Engineer: A tyrosine on a helix near the N-terminus stands out at this site, with several nanobody side chains gathered around it. It belongs to our target, a bacterial TetR-family transcriptional regulator.

The target sequence is: MTNTKDLRYVRTEEAIRKAFMDLVGETPIASITASAVCRRAGISRNAFYLHHASVSDLYAAMVGELVNDVRTESLSSAERRASTGADDAFYESIVMSLARHENLLRALLPSDDGSLAKCLADGIEAAFIEAALHFGERGGSFEHQLHCAYAAWALVGFASRWIADTDRPLPEGLETFQELHESAVNASVRFLM

The starting nanobody is: EVQLQASGGGLVQAGGSLRLSCAASGRTSYSYLMAWFRQAPGKEREFVTAIRWVTGIASYTDSVKGRFTISRDNAKNTVYLEMNSLKPEDTAVYYCATVMEVYNKETKKFEPQVYWGQGTQVTVSS

Modelled complex:
Amino acid sequence: MTNTKDLRYVRTEEAIRKAFMDLVGETPIASITASAVCRRAGISRNAFYLHHASVSDLYAAMVGELVNDVRTESLSSAERRASTGADDAFYESIVMSLARHENLLRALLPSDDGSLAKCLADGIEAAFIEAALHFGERGGSFEHQLHCAYAAWALVGFASRWIADTDRPLPEGLETFQELHESAVNASVRFLM
Amino acid sequence: EVQLQASGGGLVQAGGSLRLSCAASGRTSYSYLMAWFRQAPGKEREFVTAIRWVTGIASYTDSVKGRFTISRDNAKNTVYLEMNSLKPEDTAVYYCATVMEVYNKETKKFEPQVYWGQGTQVTVSS
Repeated sequence: MTNTKDLRYVRTEEAIRKAFMDLVGETPIASITASAVCRRAGISRNAFYLHHASVSDLYAAMVGELVNDVRTESLSSAERRASTGADDAFYESIVMSLARHENLLRALLPSDDGSLAKCLADGIEAAFIEAALHFGERGGSFEHQLHCAYAAWALVGFASRWIADTDRPLPEGLETFQELHESAVNASVRFLM
Repeated sequence: EVQLQASGGGLVQAGGSLRLSCAASGRTSYSYLMAWFRQAPGKEREFVTAIRWVTGIASYTDSVKGRFTISRDNAKNTVYLEMNSLKPEDTAVYYCATVMEVYNKETKKFEPQVYWGQGTQVTVSS
């Protein structure tokens, strides 16, 4: 049994985040106050302000972590593919980066006006383009950039639909996504030939 | 697993300065929070400071504000604590910690885990 008193700062951060995500399901984000988060998390205002200057800063931190993780893993996966030629684990890492933030995605996506989805897709696309320019031989062409955009939006669209239609953990969808993506790439090649 | 190595402790006169470092190794890519805690003799471990890995935004307990500065080097997976204007009350074992989401293959979900470094002793003499 670990000593839970040593973990109070960390548990407070987790409680704040859970409280925020619960409130997003009940209240427009613009209406969520620090007082509401504190009441839900069972903490004082001083404890909240030790962690975050405002609810807006809390939201920015959580979304910033999500976007950064997805972008970073997209770049790392593309670099591994360019250097090793390995294809079968390529999308796994990217799907897992989304899954790391699954609770936040489930809180935010149902009411998203498209801006979060676009932010994620733009981040993935930018990472793929960056990898091609730095590590690949095909970077910079219009056609390659279209493929990057297509793949990025396919990933985000798949995750968004999975979250909307089932409570099953997002990693359970990985095999289906990989099969769909392979089919789409093969179909695209036939149309261009 | 991630492993944290804290270093830089020592003996210093009141008013002096020290720089602690906490180097992370292993699977560190997904740490979102790095923190320093301290434990004085006969007291409970207490929060000192934390830095958010992505934004670089830091928070400090009141007793160290203006004297301590936390910073990060993402390329080296290392966090630093610059301690200035040290007081005898700062004497403690200092611990670094990180929080990261770890995949559980049985549940197919990510779960938060906390990883602790070994402590480093800071002693401030009168």

Analyst: That is target Tyr9, which meets binder Leu33, Phe37, Phe47, Ala50 and Ser59. Numbering is sequential along each chain, with no antibody scheme. All the structures and binding outcomes we discuss are computed predictions, not measurements. Each trial is compared with the parent, the best design so far.

Engineer: Will Arg52 to His with Val114 to Leu let the binder engage the target more strongly?

Analyst: No, far less strongly, by prediction. In the parent, CDR2 Arg52 forms a salt bridge with target Glu13 and hydrogen-bonds to target His52 and the His51 backbone, despite the like charge of target Arg17 nearby. CDR3 Val114 rests on target Leu7 and Val10. The variant cannot be placed reliably, and neither substitution can be blamed alone.

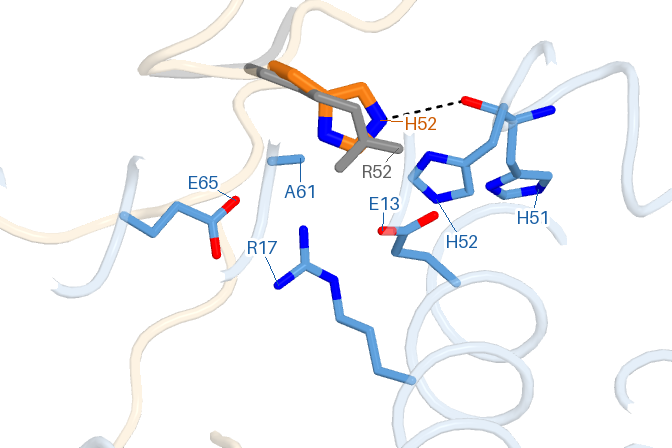
Binder Arg52 to His near target Glu13, Arg17, His51 and His52, with the old side chain gray, the new one orange and target residues blue. Throughout, dashed lines are the polar contacts of just the one model drawn; the text follows the consensus of the predictions, so the two can differ.

Engineer: What does Phe110 to Trp do to affinity?

Analyst: It sharply reduces predicted affinity. CDR3 Phe110 lies against target Met96, Ala99 and Arg100. Tryptophan keeps only Arg100, while binder Glu101 and Tyr103 lose their packing too. The larger ring probably fits this helical surface poorly and disturbs the loop.

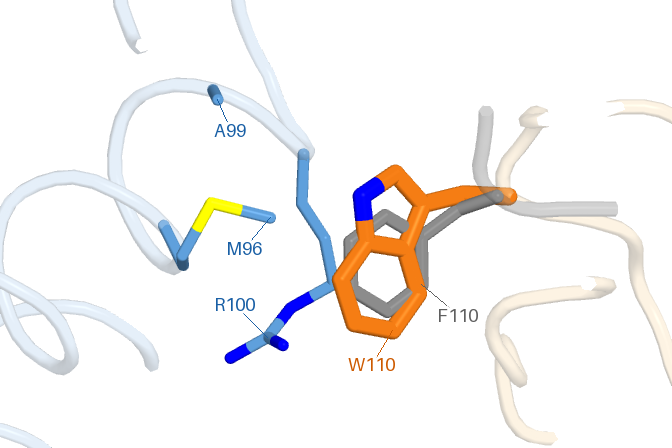
Binder Phe110 to Trp beside target Met96, Ala99 and Arg100.

Engineer: Is Ala50 to Trp with Tyr103 to Gly deleterious to binding?

Analyst: Yes, severely so in the prediction, which finds no dependable pose. CDR2 Ala50 sits against target Tyr9, and CDR3 Tyr103 against target Met96 and Pro171. Crowding at the first position or lost packing at the second could be responsible.

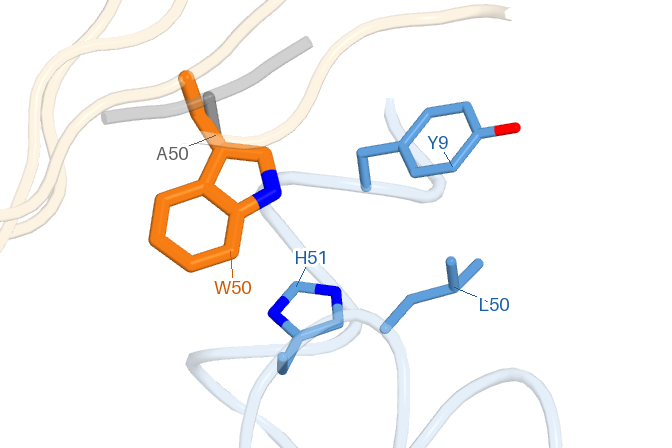
Binder Ala50 to Trp beside target Tyr9, Leu50 and His51.

Engineer: Does the Thr28 to Ile variant retain less affinity than the parent?

Analyst: No, it is predicted to retain about the same. Neither side chain at this CDR1 position keeps steady contact with the target, which may explain the indifference. The parent stays.

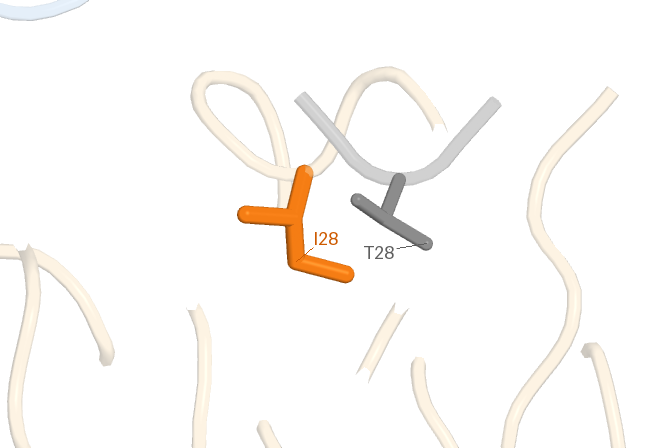
Binder Thr28 to Ile, with no target residue close enough to draw.

Engineer: Might Arg52 to Leu with Thr107 to Asp be expected to bind more poorly?

Analyst: Yes, much poorer binding is expected. Leucine touches target His52 but cannot supply arginine's salt bridge or hydrogen bonds, and binder Phe37 leaves target Tyr9. CDR3 position 107 only grazes target Pro169 either way. I suspect the lost polar contacts, though the pair is not separated.

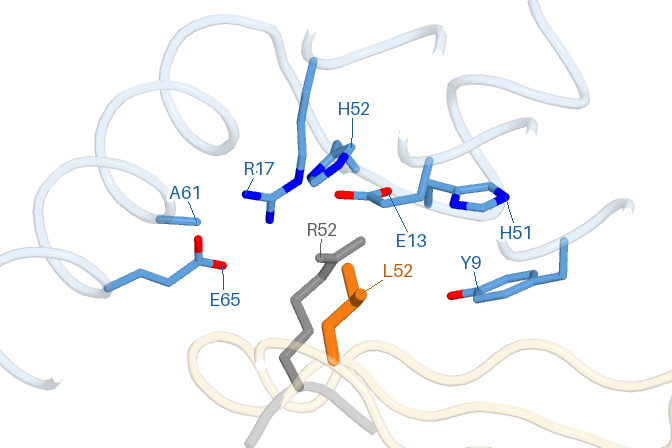
Binder Arg52 to Leu among target Tyr9, Glu13, His51 and His52.

Engineer: Does Arg52 to Glu give the target a stronger partner than the parent?

Analyst: No, a far weaker one is predicted, with no trustworthy pose. Reversing the charge presumably turns attraction to target Glu13 into repulsion, which nearby target Arg17 does not appear to offset.

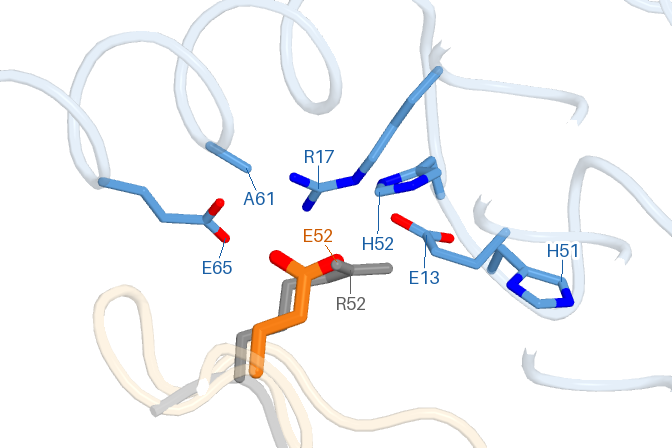
Binder Arg52 to Glu near target Glu13, Arg17 and Glu65.

Engineer: Will Arg52 to Lys with Tyr103 to Phe strengthen engagement?

Analyst: No, modelled engagement is far weaker, and the binder's placement is uncertain. Lysine keeps the charge but lacks arginine's broad hydrogen-bonding group, while phenylalanine keeps the ring but drops the hydroxyl. Both look conservative, yet either could be the cause.

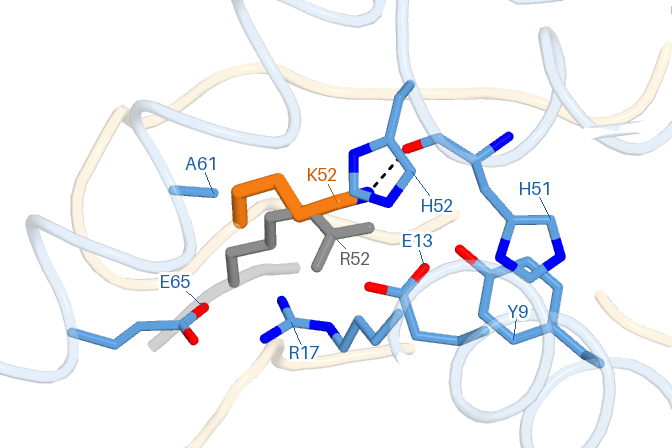
Binder Arg52 to Lys near target Glu13, Arg17, His51 and His52.

Engineer: What does Tyr30 to Gly do to affinity?

Analyst: It raises predicted affinity, and this variant becomes the parent. CDR1 Tyr30 hydrogen-bonds to target Glu73 and leans on Arg100, whereas glycine merely brushes target Asp69 and Arg100. Binder Ser29 now bonds to target Glu73, the binder's Glu101 backbone bonds to target Arg100, and binder Val54 reaches target Gly64. Removing the ring seems to let other residues settle in, although binder Lys108 and Lys109 lose their contacts.

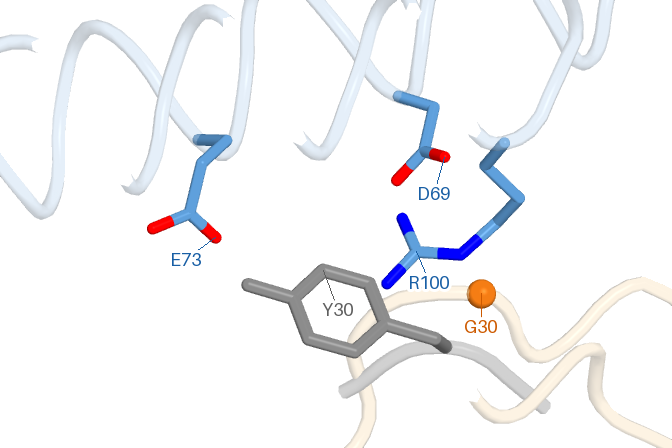
Binder Tyr30 to Gly beside target Asp69, Glu73 and Arg100.

Engineer: Is Gln113 to Tyr deleterious?

Analyst: Yes, it is predicted to be. CDR3 Gln113 has no lasting target contact, and tyrosine adds packing against target Met1. The contacts do not explain the decline.

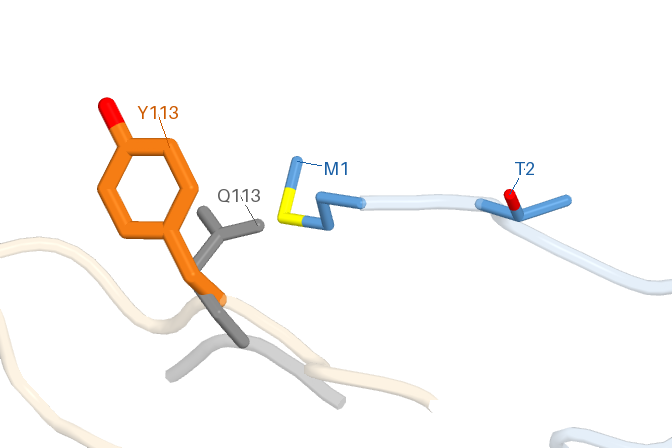
Binder Gln113 to Tyr near target Met1 and Thr2.

Engineer: Does Arg52 to His, alone on this parent, retain less affinity?

Analyst: No, computed affinity is about the same, so the parent keeps arginine. Histidine trades the salt bridge for a hydrogen bond to target Glu13 and nestles against target Glu13, His51 and His52. A shorter polar side chain can apparently serve here.

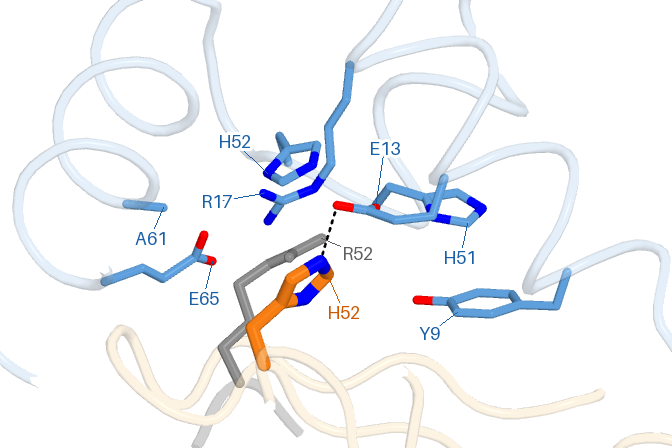
Binder Arg52 to His among target Tyr9, Glu13, His51 and His52.

Engineer: Might Gly30 to Tyr with Leu33 to Met bind more poorly?

Analyst: Yes, far poorer binding is expected. Methionine in CDR1 keeps leucine's contact with target Tyr9 and adds Glu13, but the pose shifts and the restored tyrosine finds no steady partner. The hydrogen bonds gained with Gly30 vanish, and binder Trp116 leaves target Leu7. The reversal probably contributes, given the earlier trial at position 30; methionine's share is unknown.

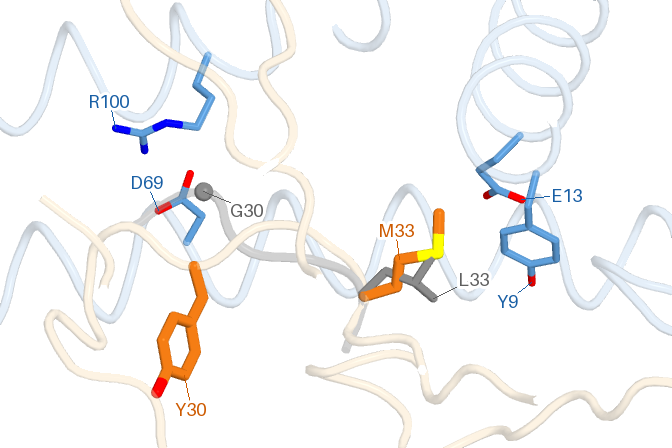
Binder Leu33 to Met and Gly30 to Tyr with target Tyr9, Glu13, Asp69 and Arg100.

Engineer: Does Val114 to Ala give the target a stronger partner?

Analyst: No, a much weaker one is predicted. Valine covers target Leu7 and Val10, while alanine only skims Leu7 and the target's N-terminal residues. A methyl group seems too small for this hydrophobic patch, and renewed packing by binder Lys108 does not compensate.

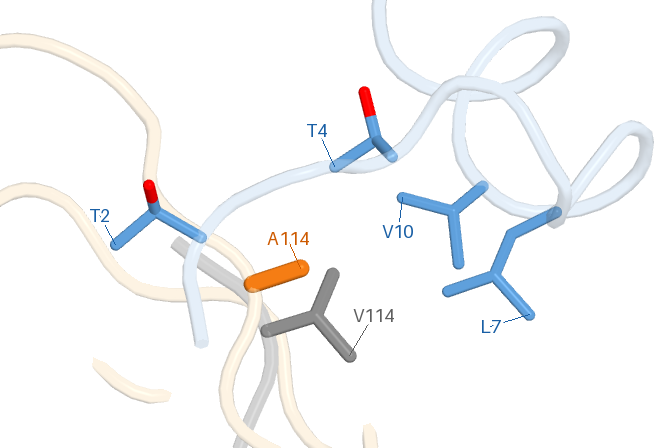
Binder Val114 to Ala beside target Thr2, Thr4, Leu7 and Val10.

Engineer: Will Arg52 to His with Val114 to Leu engage the target more strongly on the current parent?

Analyst: Yes, more strongly in the prediction, and both are carried forward. Binder His52 gives up the salt bridge but packs against target Glu13 and keeps the bond to the target's His51 backbone. Binder Leu114 contacts target Leu7 without Val10. These contacts do not clearly explain the gain. Histidine alone is neutral, so leucine or the combination appears responsible. The same pair does far worse with binder Tyr30 present, so its effect depends on the background.

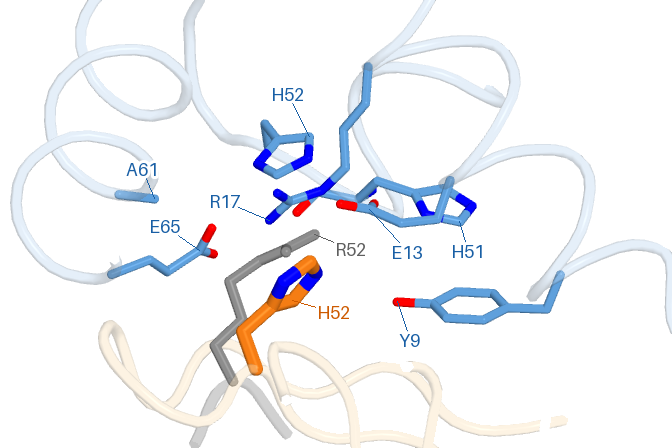
Binder Arg52 to His beside target Glu13, Arg17, His51 and His52.

Engineer: What does Gly30 to Asp with Thr55 to Met do to affinity?

Analyst: It greatly reduces predicted affinity, leaving no credible pose. In this parent, the Gly30 backbone hydrogen-bonds to target Asp69, and CDR2 Thr55 touches target Ala61. Aspartate may be repelled by target Asp69 and Glu73, or methionine may be too long for its space.

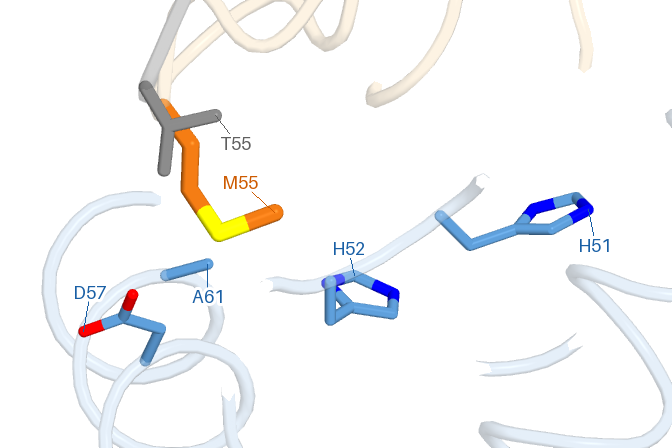
Binder Thr55 to Met, laid onto the parent's pose, near target His51, His52, Asp57 and Ala61.

Engineer: Is Tyr32 to Trp deleterious?

Analyst: Yes, strongly deleterious as modelled. Either ring in CDR1 meets target Glu13, Arg17 and Glu65, but with tryptophan the pose shifts. Binder His52 leaves target Glu13 and His51 for Ala61 and Glu65. The extra bulk plausibly pushes the binder out of register.

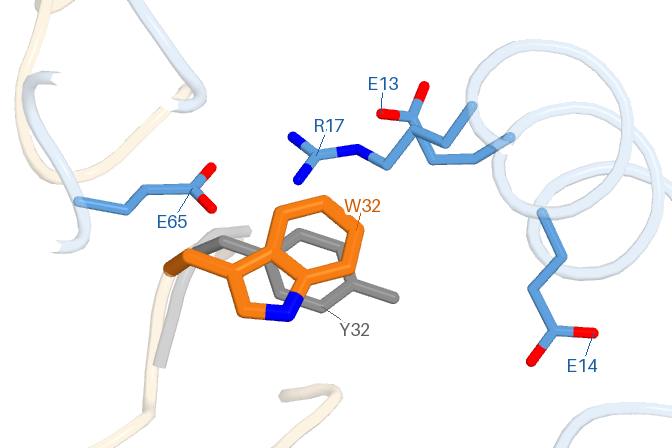
Binder Tyr32 to Trp among target Glu13, Glu14, Arg17 and Glu65.

Engineer: Does Ile57 to Arg with Ser59 to Asn retain less affinity?

Analyst: No, predicted affinity is about equal, and the parent stays. In CDR2, Ile57 hardly reaches target His51, whereas arginine bonds to the target's Tyr49 and His51 backbones and lies against its His51 and His52. Asparagine keeps serine's packing on target Tyr9 and bonds to the target's Leu50 backbone. However, binder His52 loses its bond to target His51, perhaps cancelling the gains.

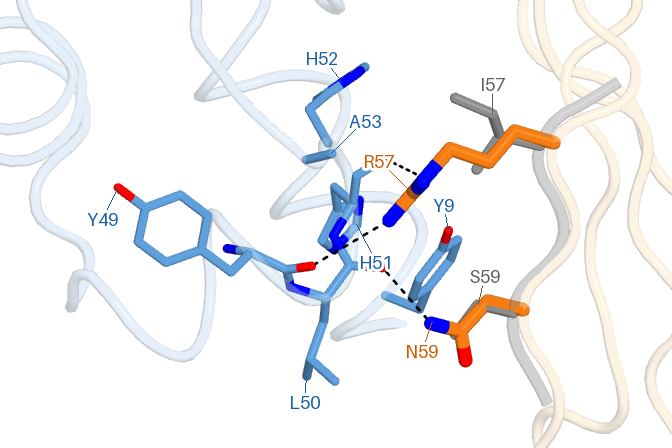
Binder Ile57 to Arg and Ser59 to Asn with target Tyr9, Tyr49, Leu50, His51 and His52.

Engineer: Might Tyr32 to Arg with Val99 to Ile bind more poorly?

Analyst: Yes, much poorer binding is expected. Arginine gains a salt bridge to target Glu14 but sits close to positively charged target Arg17, and binder His52 loses its hold on target Glu13 and His51. CDR3 position 99 touches target Val10 with either side chain. Losing the tyrosine looks the likelier cause, although isoleucine cannot be cleared.

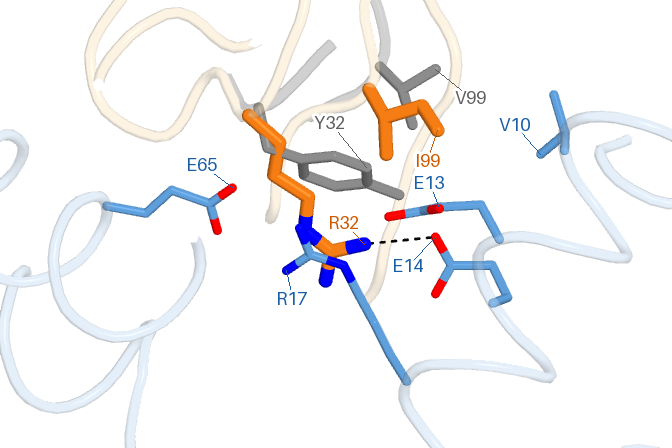
Binder Tyr32 to Arg and Val99 to Ile with target Val10, Glu13, Glu14, Arg17 and Glu65.

Engineer: Does binder His52 to Gln give the target a stronger partner?

Analyst: No, a roughly equivalent one is predicted, so histidine stays. Glutamine hydrogen-bonds to target Tyr9 and Glu13, replacing histidine's packing and backbone bond. Elsewhere, binder Arg27 gains a salt bridge to target Glu73, while binder Leu33 leaves target Tyr9. The exchanges seem to balance.

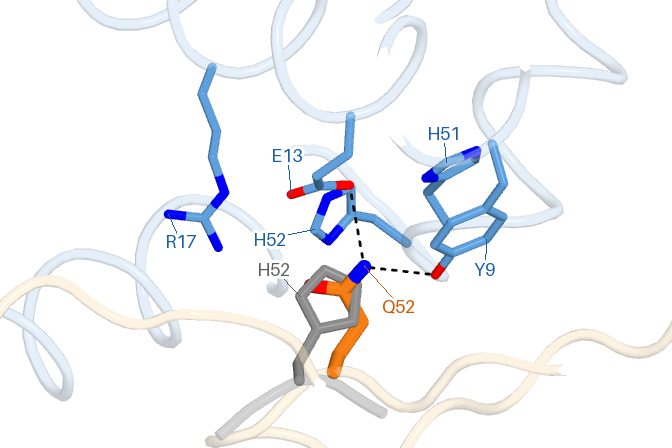
Binder His52 to Gln among target Tyr9, Glu13, Arg17, His51 and His52.

Engineer: Which design is best overall?

Analyst: The one carrying Tyr30 to Gly, Arg52 to His and Val114 to Leu. It is predicted to bind far better than the start, with a confidently modelled interface.

Its sequence is: EVQLQASGGGLVQAGGSLRLSCAASGRTSGSYLMAWFRQAPGKEREFVTAIHWVTGIASYTDSVKGRFTISRDNAKNTVYLEMNSLKPEDTAVYYCATVMEVYNKETKKFEPQLYWGQGTQVTVSS

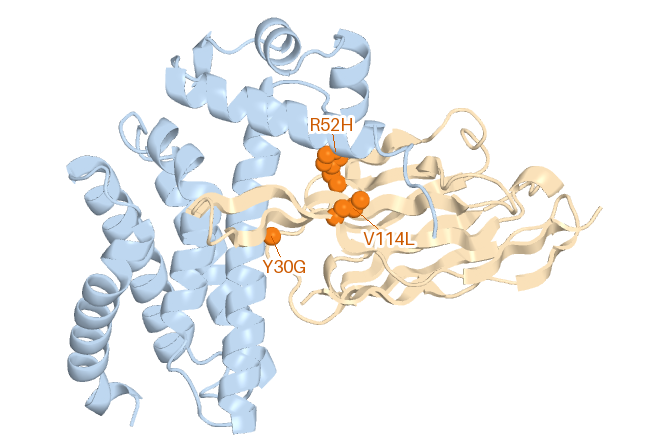
The whole final complex, with the target pale blue, the binder pale orange and the side chains that differ from the start as orange spheres.

Engineer: What does this target want from a binder?

Analyst: The predictions favor hydrophobic cover for its N-terminal helix. Binder Leu33, Phe47 and Ala50 join Ser59 around target Tyr9, binder Val99 meets target Val10, and binder Phe37, Leu114 and Trp116 cover target Leu7. Binder position 114 appears to need an aliphatic side chain larger than alanine.

Near target Glu13, they favor a polar side chain at binder position 52 that can donate hydrogen bonds. With Gly30 present, histidine matches arginine, and with Leu114 added, glutamine matches histidine. Glutamate fares badly, as do leucine and lysine in paired substitutions, though all three appear only with Tyr30.

They also favor glycine at binder position 30, tyrosine at 32, and phenylalanine at 110 against target Met96, Ala99 and Arg100. They argue against enlarging those rings to tryptophan, and against assuming that an added contact is a gain. A pair of substitutions rejected on one parent can be worth revisiting once another part of the interface changes.